# Reading a nanobody interface with LSm6

A phenylalanine on one strand of the target, the probable U6 snRNA-associated Sm-like protein LSm6, lies beside the CDR3 loop of our starting nanobody. All structures and outcomes here are computed, and none has been tested at the bench.

Target sequence: MTTTTTTSNTSNNSNAQFNFFKMCIGRPVVVKLNNGVEYRGILEVVDGNMNIVMEQTEEYLNGQLKTKYGDCFLRGNNVLYISAQPRK

Starting nanobody: EVQLVESGGGLVQAGGFLRLSCELRGSTDSNLDSAWFRQAPGKEREFVAGMEYDTTSAEFVKGRFTISRDNAKSTVYLQMSSLKPEDTAIYFCARLLDLDNRYDDVLEVYWGRGTQVTVSS

A model of the two together, with the target as the first chain:
Amino acid sequence: MTTTTTTSNTSNNSNAQFNFFKMCIGRPVVVKLNNGVEYRGILEVVDGNMNIVMEQTEEYLNGQLKTKYGDCFLRGNNVLYISAQPRK
Amino acid sequence: EVQLVESGGGLVQAGGFLRLSCELRGSTDSNLDSAWFRQAPGKEREFVAGMEYDTTSAEFVKGRFTISRDNAKSTVYLQMSSLKPEDTAIYFCARLLDLDNRYDDVLEVYWGRGTQVTVSS
């Protein structure tokens, strides 16, 4: 409830991006890897190196569901982006 | 069937040390790719340390926790030193296994049941 983030850490854009990812913990996300494969599921863990654990993970290629997994670990060096589950 | 048997948790005073063990059963290969995570009540599960290509650890444990392995026992350890009350959590061993050999950049996670670590001041 504070306004404390004014002007602090304006030089730390990577910290702001990481804080956004932490706000997505517990929510549905889409994670796209550099190889073009998408993984959709509930974000459980994200760290500063973009290492990710997801629950109820589904693998999508070209918009089509290919495989369902349980919990998955995605290496940060392979992550292209993380986004909140799209709305219409 | 893959199974994980965790041990070594308990109550310890601040500044103390513990060694957590995670025996990786049910595998015929020597792959001990694994990681430790922790979760305090009301908080999200967070990465602590991993062993998949080389050892890595989270910034908040900086130099205090060391992951290691004993291949003959199929066991991975988390050596914890300089423990602080904020390290109080359930610690989970996770085995990291390749998904059906198609994609090496995503690993299936198998969780242990967790072992409680409580650090008192």

That phenylalanine is target Phe73, and binder Leu96, Leu107 and Val109 rest against it. Numbering runs sequentially along each chain, without an antibody scheme. Mutations are always in the binder, and each variant is compared with the current lead, initially the starting nanobody.

## Y103G and L107P

Should we prioritize these CDR3 mutations?

Result: No, predicted binding falls sharply. No reliable pose remains. Glycine removes the ring that lay against target Val37 and Glu59, while proline lacks the amide hydrogen that leucine can offer in backbone pairing with target Phe73. Either could be responsible.

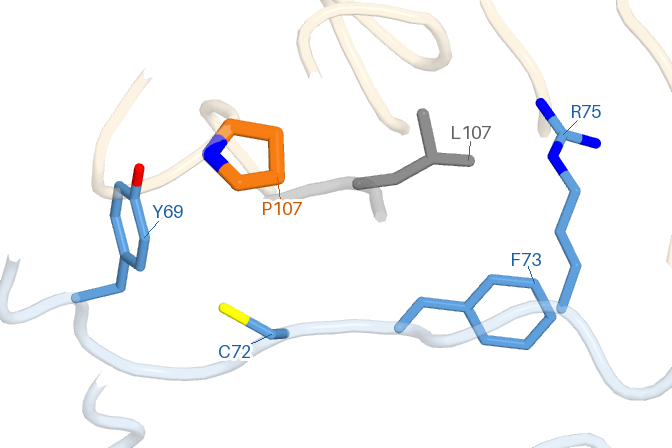
L107P, overlaid on the earlier pose near target Cys72, Phe73 and Arg75, with the old side chain gray, the new one orange and target residues blue. Here and below, any dashes link polar atoms that lie close in one sampled model; the text goes by what most predictions agree on, which may be fewer bonds.

## Y103N and V109R

If we make these CDR3 mutations, do we lose predicted affinity?

Result: Yes, a great deal. The pose becomes uncertain. Binder Val109 paired its backbone with target Asp71 and nestled against Cys72 and Phe73. Arginine may fit poorly there, but the ring at binder position 103 is also gone.

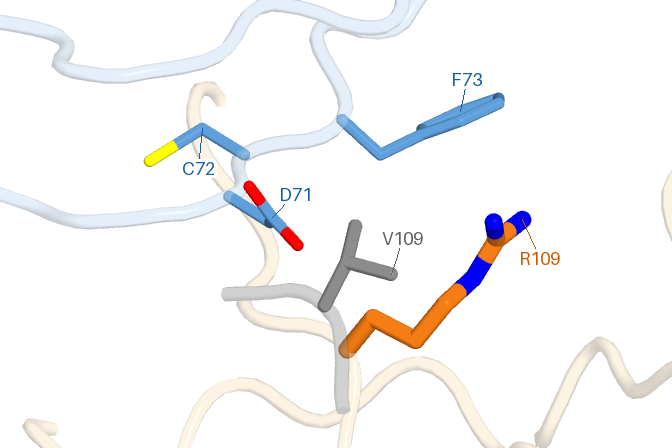
V109R beside target Asp71, Cys72 and Phe73.

## L96V

What is the expected outcome of L96V in CDR3?

Result: Probably much weaker binding. Binder Leu96 touched target Phe73, and with valine the complex has no dependable pose. Both residues are hydrophobic, which suggests that leucine's reach or shape matters.

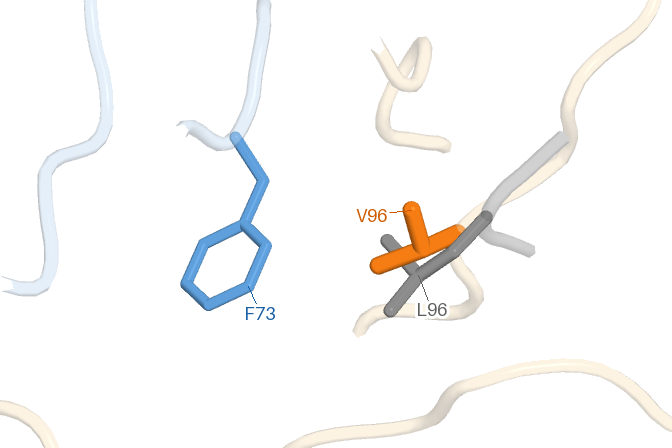
L96V beside target Phe73.

## D104P

Does D104P in CDR3 deserve priority?

Result: Yes, predicted binding rises, and this becomes the current lead. The aspartate only grazed target Arg75, and proline makes no lasting contact, so contacts do not explain the gain. Proline may stiffen the loop in a useful shape.

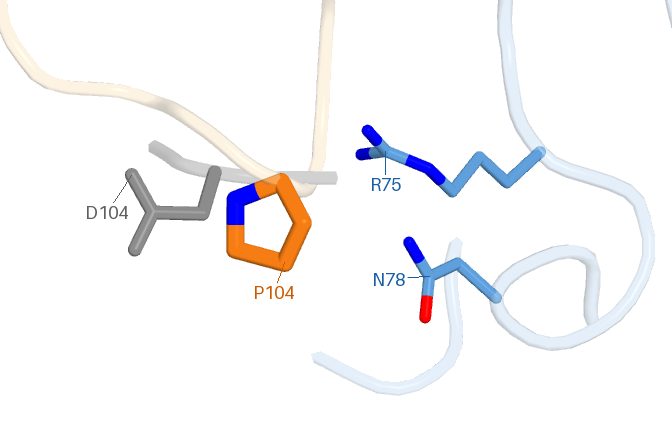
D104P near target Arg75 and Asn78.

## V109Y

Does V109Y cost predicted affinity?

Result: Yes, heavily. The binder can no longer be placed with confidence. Valine's compact, strand-favoring side chain sat against target Asp71, Cys72 and Phe73, where a tyrosine ring may not fit.

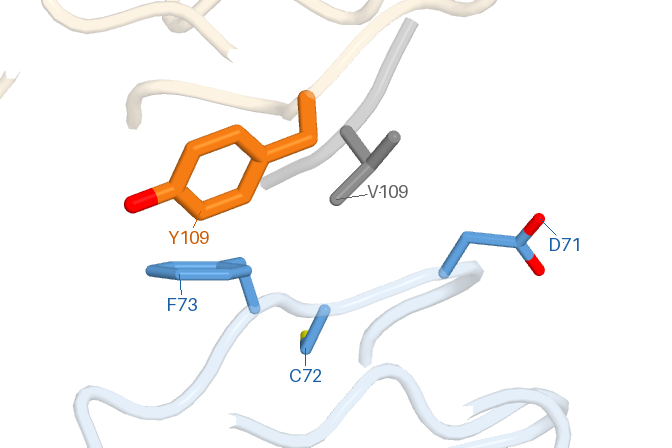
V109Y, overlaid on the earlier pose, beside target Asp71, Cys72 and Phe73.

## V106E

What should we expect from V106E in CDR3?

Result: Probably far poorer binding. No trustworthy pose emerges. Binder Val106 sat among target Tyr39, Cys72 and Leu74, and burying a charge in that largely nonpolar patch is likely to be costly.

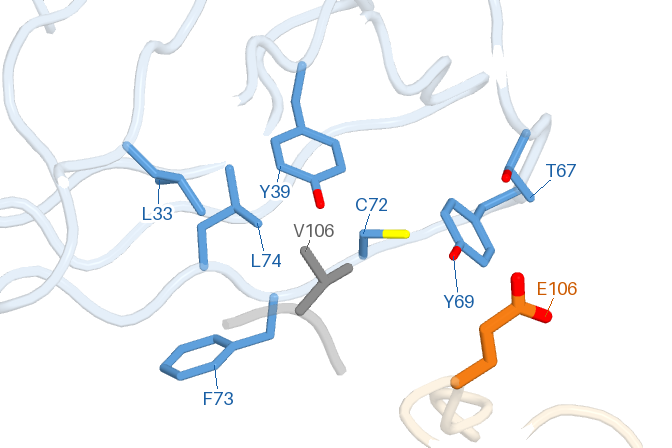
V106E, overlaid on the earlier pose, among target residues including Tyr39, Cys72 and Leu74.

## L107I

Should we prioritize L107I?

Result: No, predicted binding falls. Isoleucine keeps leucine's backbone hydrogen bond with target Phe73 and its packing on Phe73 and Arg75. Next door, however, binder Val106 loses touch with target Cys72 and Leu74. Branching closer to the backbone may nudge that neighbor out of place.

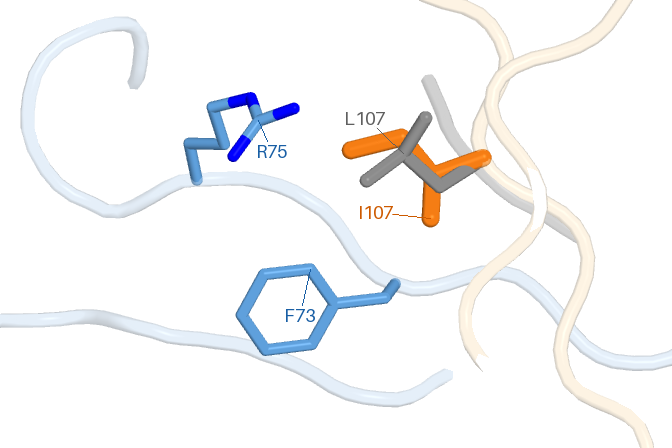
L107I beside target Phe73 and Arg75.

## R102Q

Do we give up predicted affinity with R102Q in CDR3?

Result: No, it stays about level. Neither arginine nor glutamine holds a steady contact, which suggests a tolerant position. Binder Phe37 newly meets target Phe73, to no clear benefit. The current lead stays.

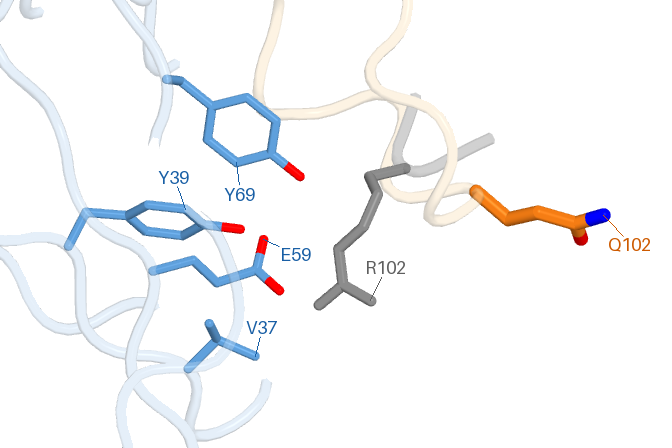
R102Q near target Val37, Tyr39, Glu59 and Tyr69.

## D33M and R102K

What is expected of D33M in CDR1 together with R102K?

Result: Probably unchanged binding. Binder Met33 gives up aspartate's faint contact with target Arg75, while binder Lys102 gains a salt bridge to target Glu59. The effects may cancel, or both may be small. Neither mutation is kept.

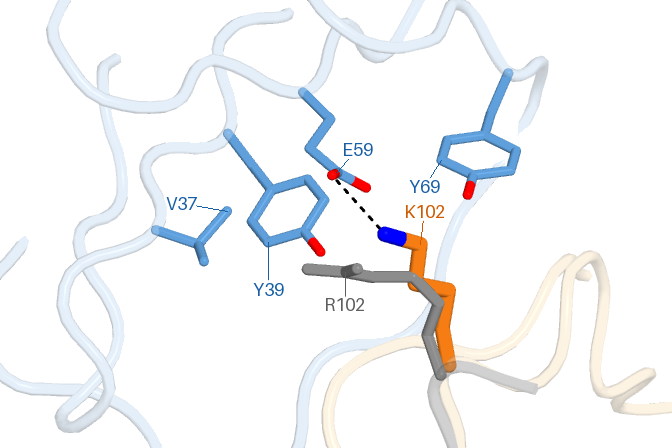
R102K near target Val37, Tyr39, Glu59 and Tyr69.

## E52D and D100Q

Is there reason to prioritize E52D in CDR2 with D100Q in CDR3?

Result: Not particularly, as predicted binding hardly moves. Binder Asp52 forms a salt bridge with target Arg75, where glutamate simply packed. Binder Gln100 settles against target Tyr69, which aspartate only brushed, but binder Leu99 loses that ring. This looks like an even trade, and the current lead stands.

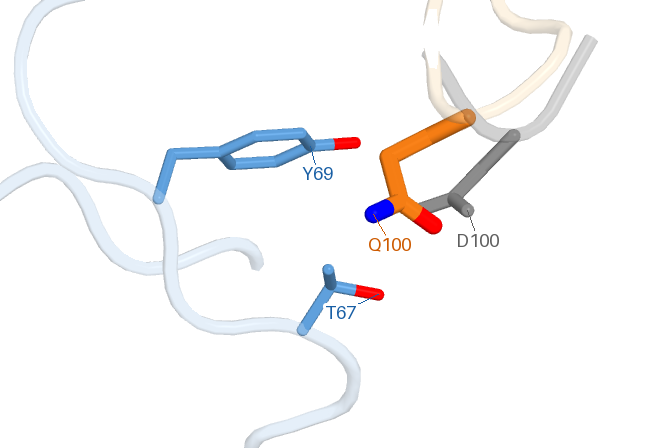
D100Q near target Thr67 and Tyr69.

## L96Y and D105N

With these CDR3 mutations, do we lose predicted affinity?

Result: Yes, it drops steeply. The pose is unresolved. Tyrosine may crowd target Phe73 where leucine fitted, while asparagine removes a charge that lay loosely near target Arg75 and Asn78. We cannot separate the effects.

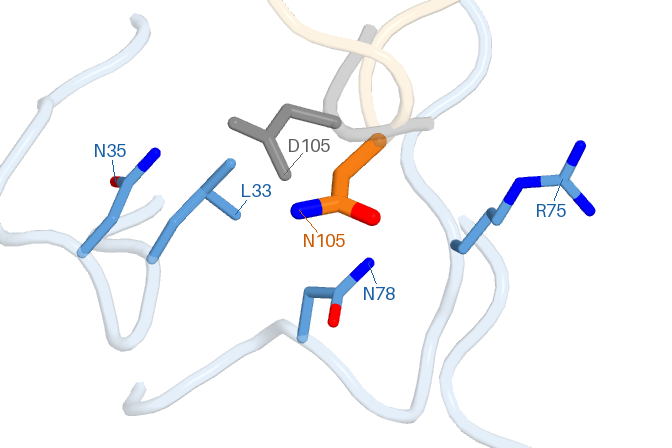
D105N near target Leu33, Asn35, Arg75 and Asn78.

## L107Y and E108R

What is the expected outcome of this CDR3 pair?

Result: Probably improved binding, so both mutations enter the current lead. Binder Tyr107 keeps the backbone bond and packing with target Phe73, though it loses Arg75. Binder Arg108 only skims target Tyr69 and Asp71, but replacing glutamate may ease repulsion from that aspartate.

Elsewhere, binder Asp105 gains a backbone bond with target Arg75, binder Tyr103 reaches target Asn35, and binder Val106 loses target Cys72. Neither mutation can take sole credit.

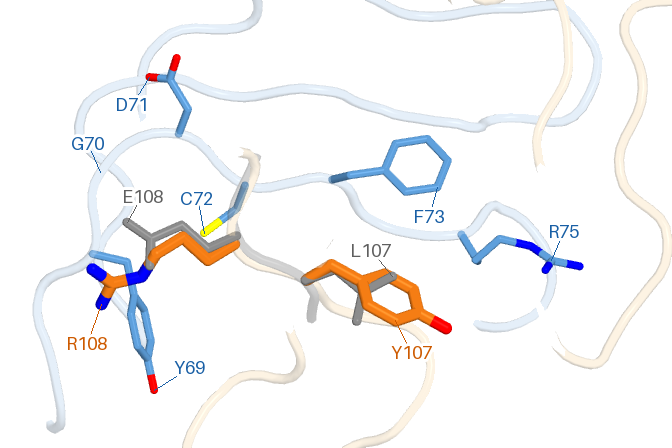
L107Y and E108R beside target Tyr69, Asp71, Phe73 and Arg75.

## R108H and V109Q

Should we put this pair forward?

Result: No, predicted binding is much weaker. No convincing pose is found. Binder Arg108 made only light contact, whereas Val109 was closely engaged from target Asp71 to Phe73. The longer, polar glutamine is therefore the likelier culprit, though it is not tested alone.

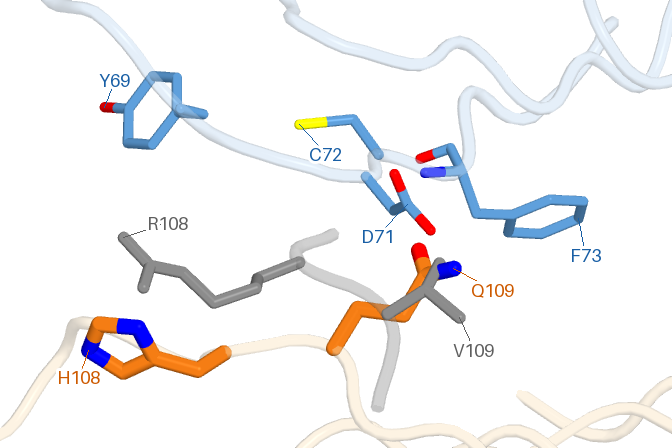
V109Q and R108H, overlaid on the earlier pose, beside target Tyr69, Asp71, Cys72 and Phe73.

## D54N

If we make D54N in CDR2, does predicted affinity suffer?

Result: Yes, it falls. Binder Asp54 formed a salt bridge with target Arg75, and the similarly sized but neutral asparagine holds no steady contact. The charge appears to matter, and new packing of binder Trp111 on target Val53 does not compensate.

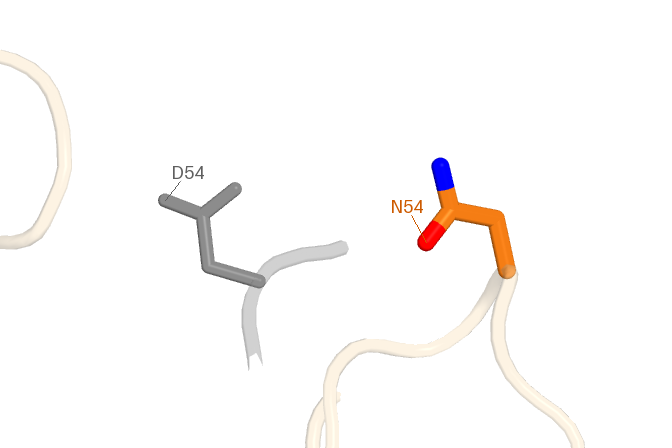
D54N, with the old binder overlaid on the new pose and no target residue near enough to draw.

## L99P and Y107M

What should we expect from these CDR3 mutations?

Result: Probably greatly diminished binding. Binder Pro99 loses leucine's contact with target Tyr69. Binder Met107 retains the backbone bond with target Phe73 but no longer packs on it. The loop's contacts also shift: binder Tyr103 leaves target Asn35 and Val37, and binder Asp105 trades packing on target Arg75 for contacts with Leu33 and Asn35. Either mutation could drive this.

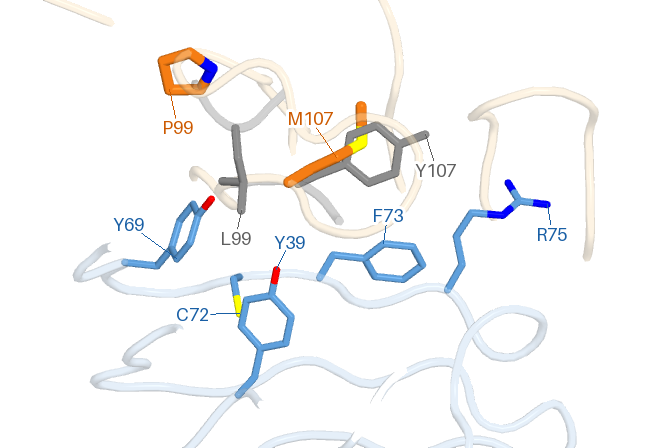
Y107M and L99P near target Tyr39, Tyr69, Phe73 and Arg75.

## R108H and V109T

Do these mutations merit priority?

Result: No, predicted binding drops a long way. Binder Thr109 keeps valine's backbone bond with target Asp71, but exchanges packing on Phe73 for a hydrogen bond to its backbone. Binder His108, like arginine, touches only lightly. Threonine is nearly valine's shape, so lost nonpolar contact is a plausible cause, although histidine may contribute.

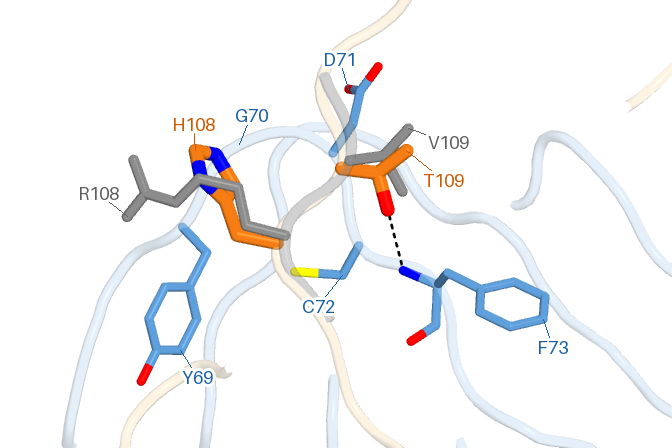
V109T and R108H beside target Tyr69, Asp71, Cys72 and Phe73.

## T56Y

Do we lose predicted affinity with T56Y in CDR2?

Result: No, we gain it, and this becomes the current lead. Threonine hydrogen-bonded to target Arg75, whereas tyrosine lies against both Arg75 and Phe73. A broad ring probably suits these flat side chains. Binder Asn101 also gains a hydrogen bond to target Tyr39, and binder Trp111 meets target Val53, while binder Glu52 and Tyr103 lose packing on target Arg75 and Asn35, respectively.

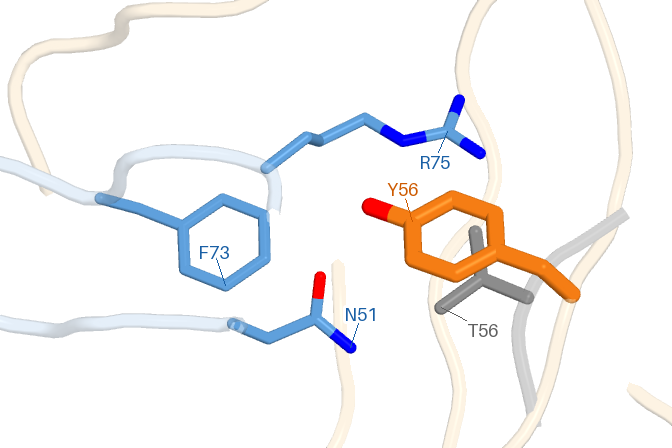
T56Y beside target Asn51, Phe73 and Arg75.

## L96D and P104V

What is the expected outcome of these CDR3 mutations?

Result: Probably much poorer binding. The pose is no longer reliable. Aspartate puts a charge where leucine met target Phe73. Valine replaces a proline that only grazed target Asn78 but may have braced the loop. Both could contribute.

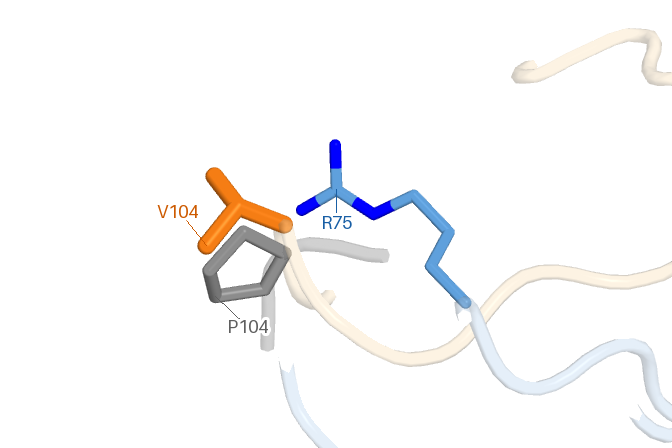
P104V near target Arg75.

## What LSm6 wants from a binder

The best design carries T56Y, D104P, L107Y and E108R. Its modelled interface is confident, and it is predicted to bind far better than the starting nanobody.

Final nanobody: EVQLVESGGGLVQAGGFLRLSCELRGSTDSNLDSAWFRQAPGKEREFVAGMEYDTYSAEFVKGRFTISRDNAKSTVYLQMSSLKPEDTAIYFCARLLDLDNRYPDVYRVYWGRGTQVTVSS

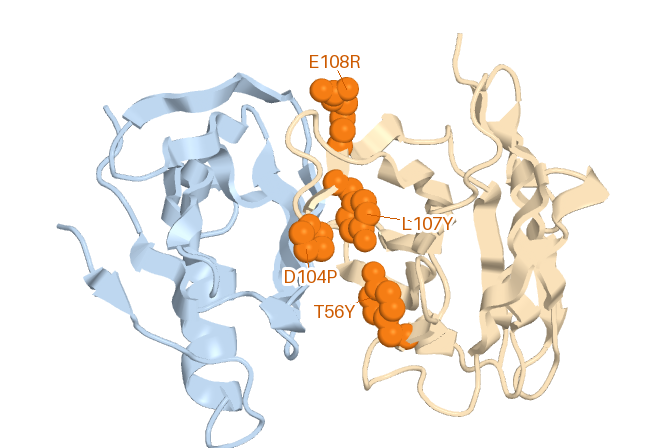
The final complex, with the target pale blue, the binder pale orange and side chains that differ from the start as orange spheres.

The predictions favor a CDR3 that runs alongside the target strand, with the backbones of binder residues 105, 107 and 109 bonded to target Arg75, Phe73 and Asp71. They favor nonpolar and aromatic cover for target Phe73, supplied by binder Leu96, Val109, Tyr56 and Tyr107, the last tested only together with Arg108. Framework residues Phe37, Phe47 and Trp111 of the binder extend the interface but are never varied.

On either side, the predictions favor a small hydrophobic residue at binder position 106, against target Tyr39 and Leu74, and a negative charge at binder position 54, facing target Arg75. Proline suits binder position 104, perhaps through loop shape, while position 102 appears tolerant.

They argue against a charge at binder position 106, isoleucine at 107, neutralizing Asp54, and replacing Leu96 or Val109, where every variant tried fares much worse. Binder Leu99 and Tyr103 are also prudent to keep, though they are changed only alongside other mutations.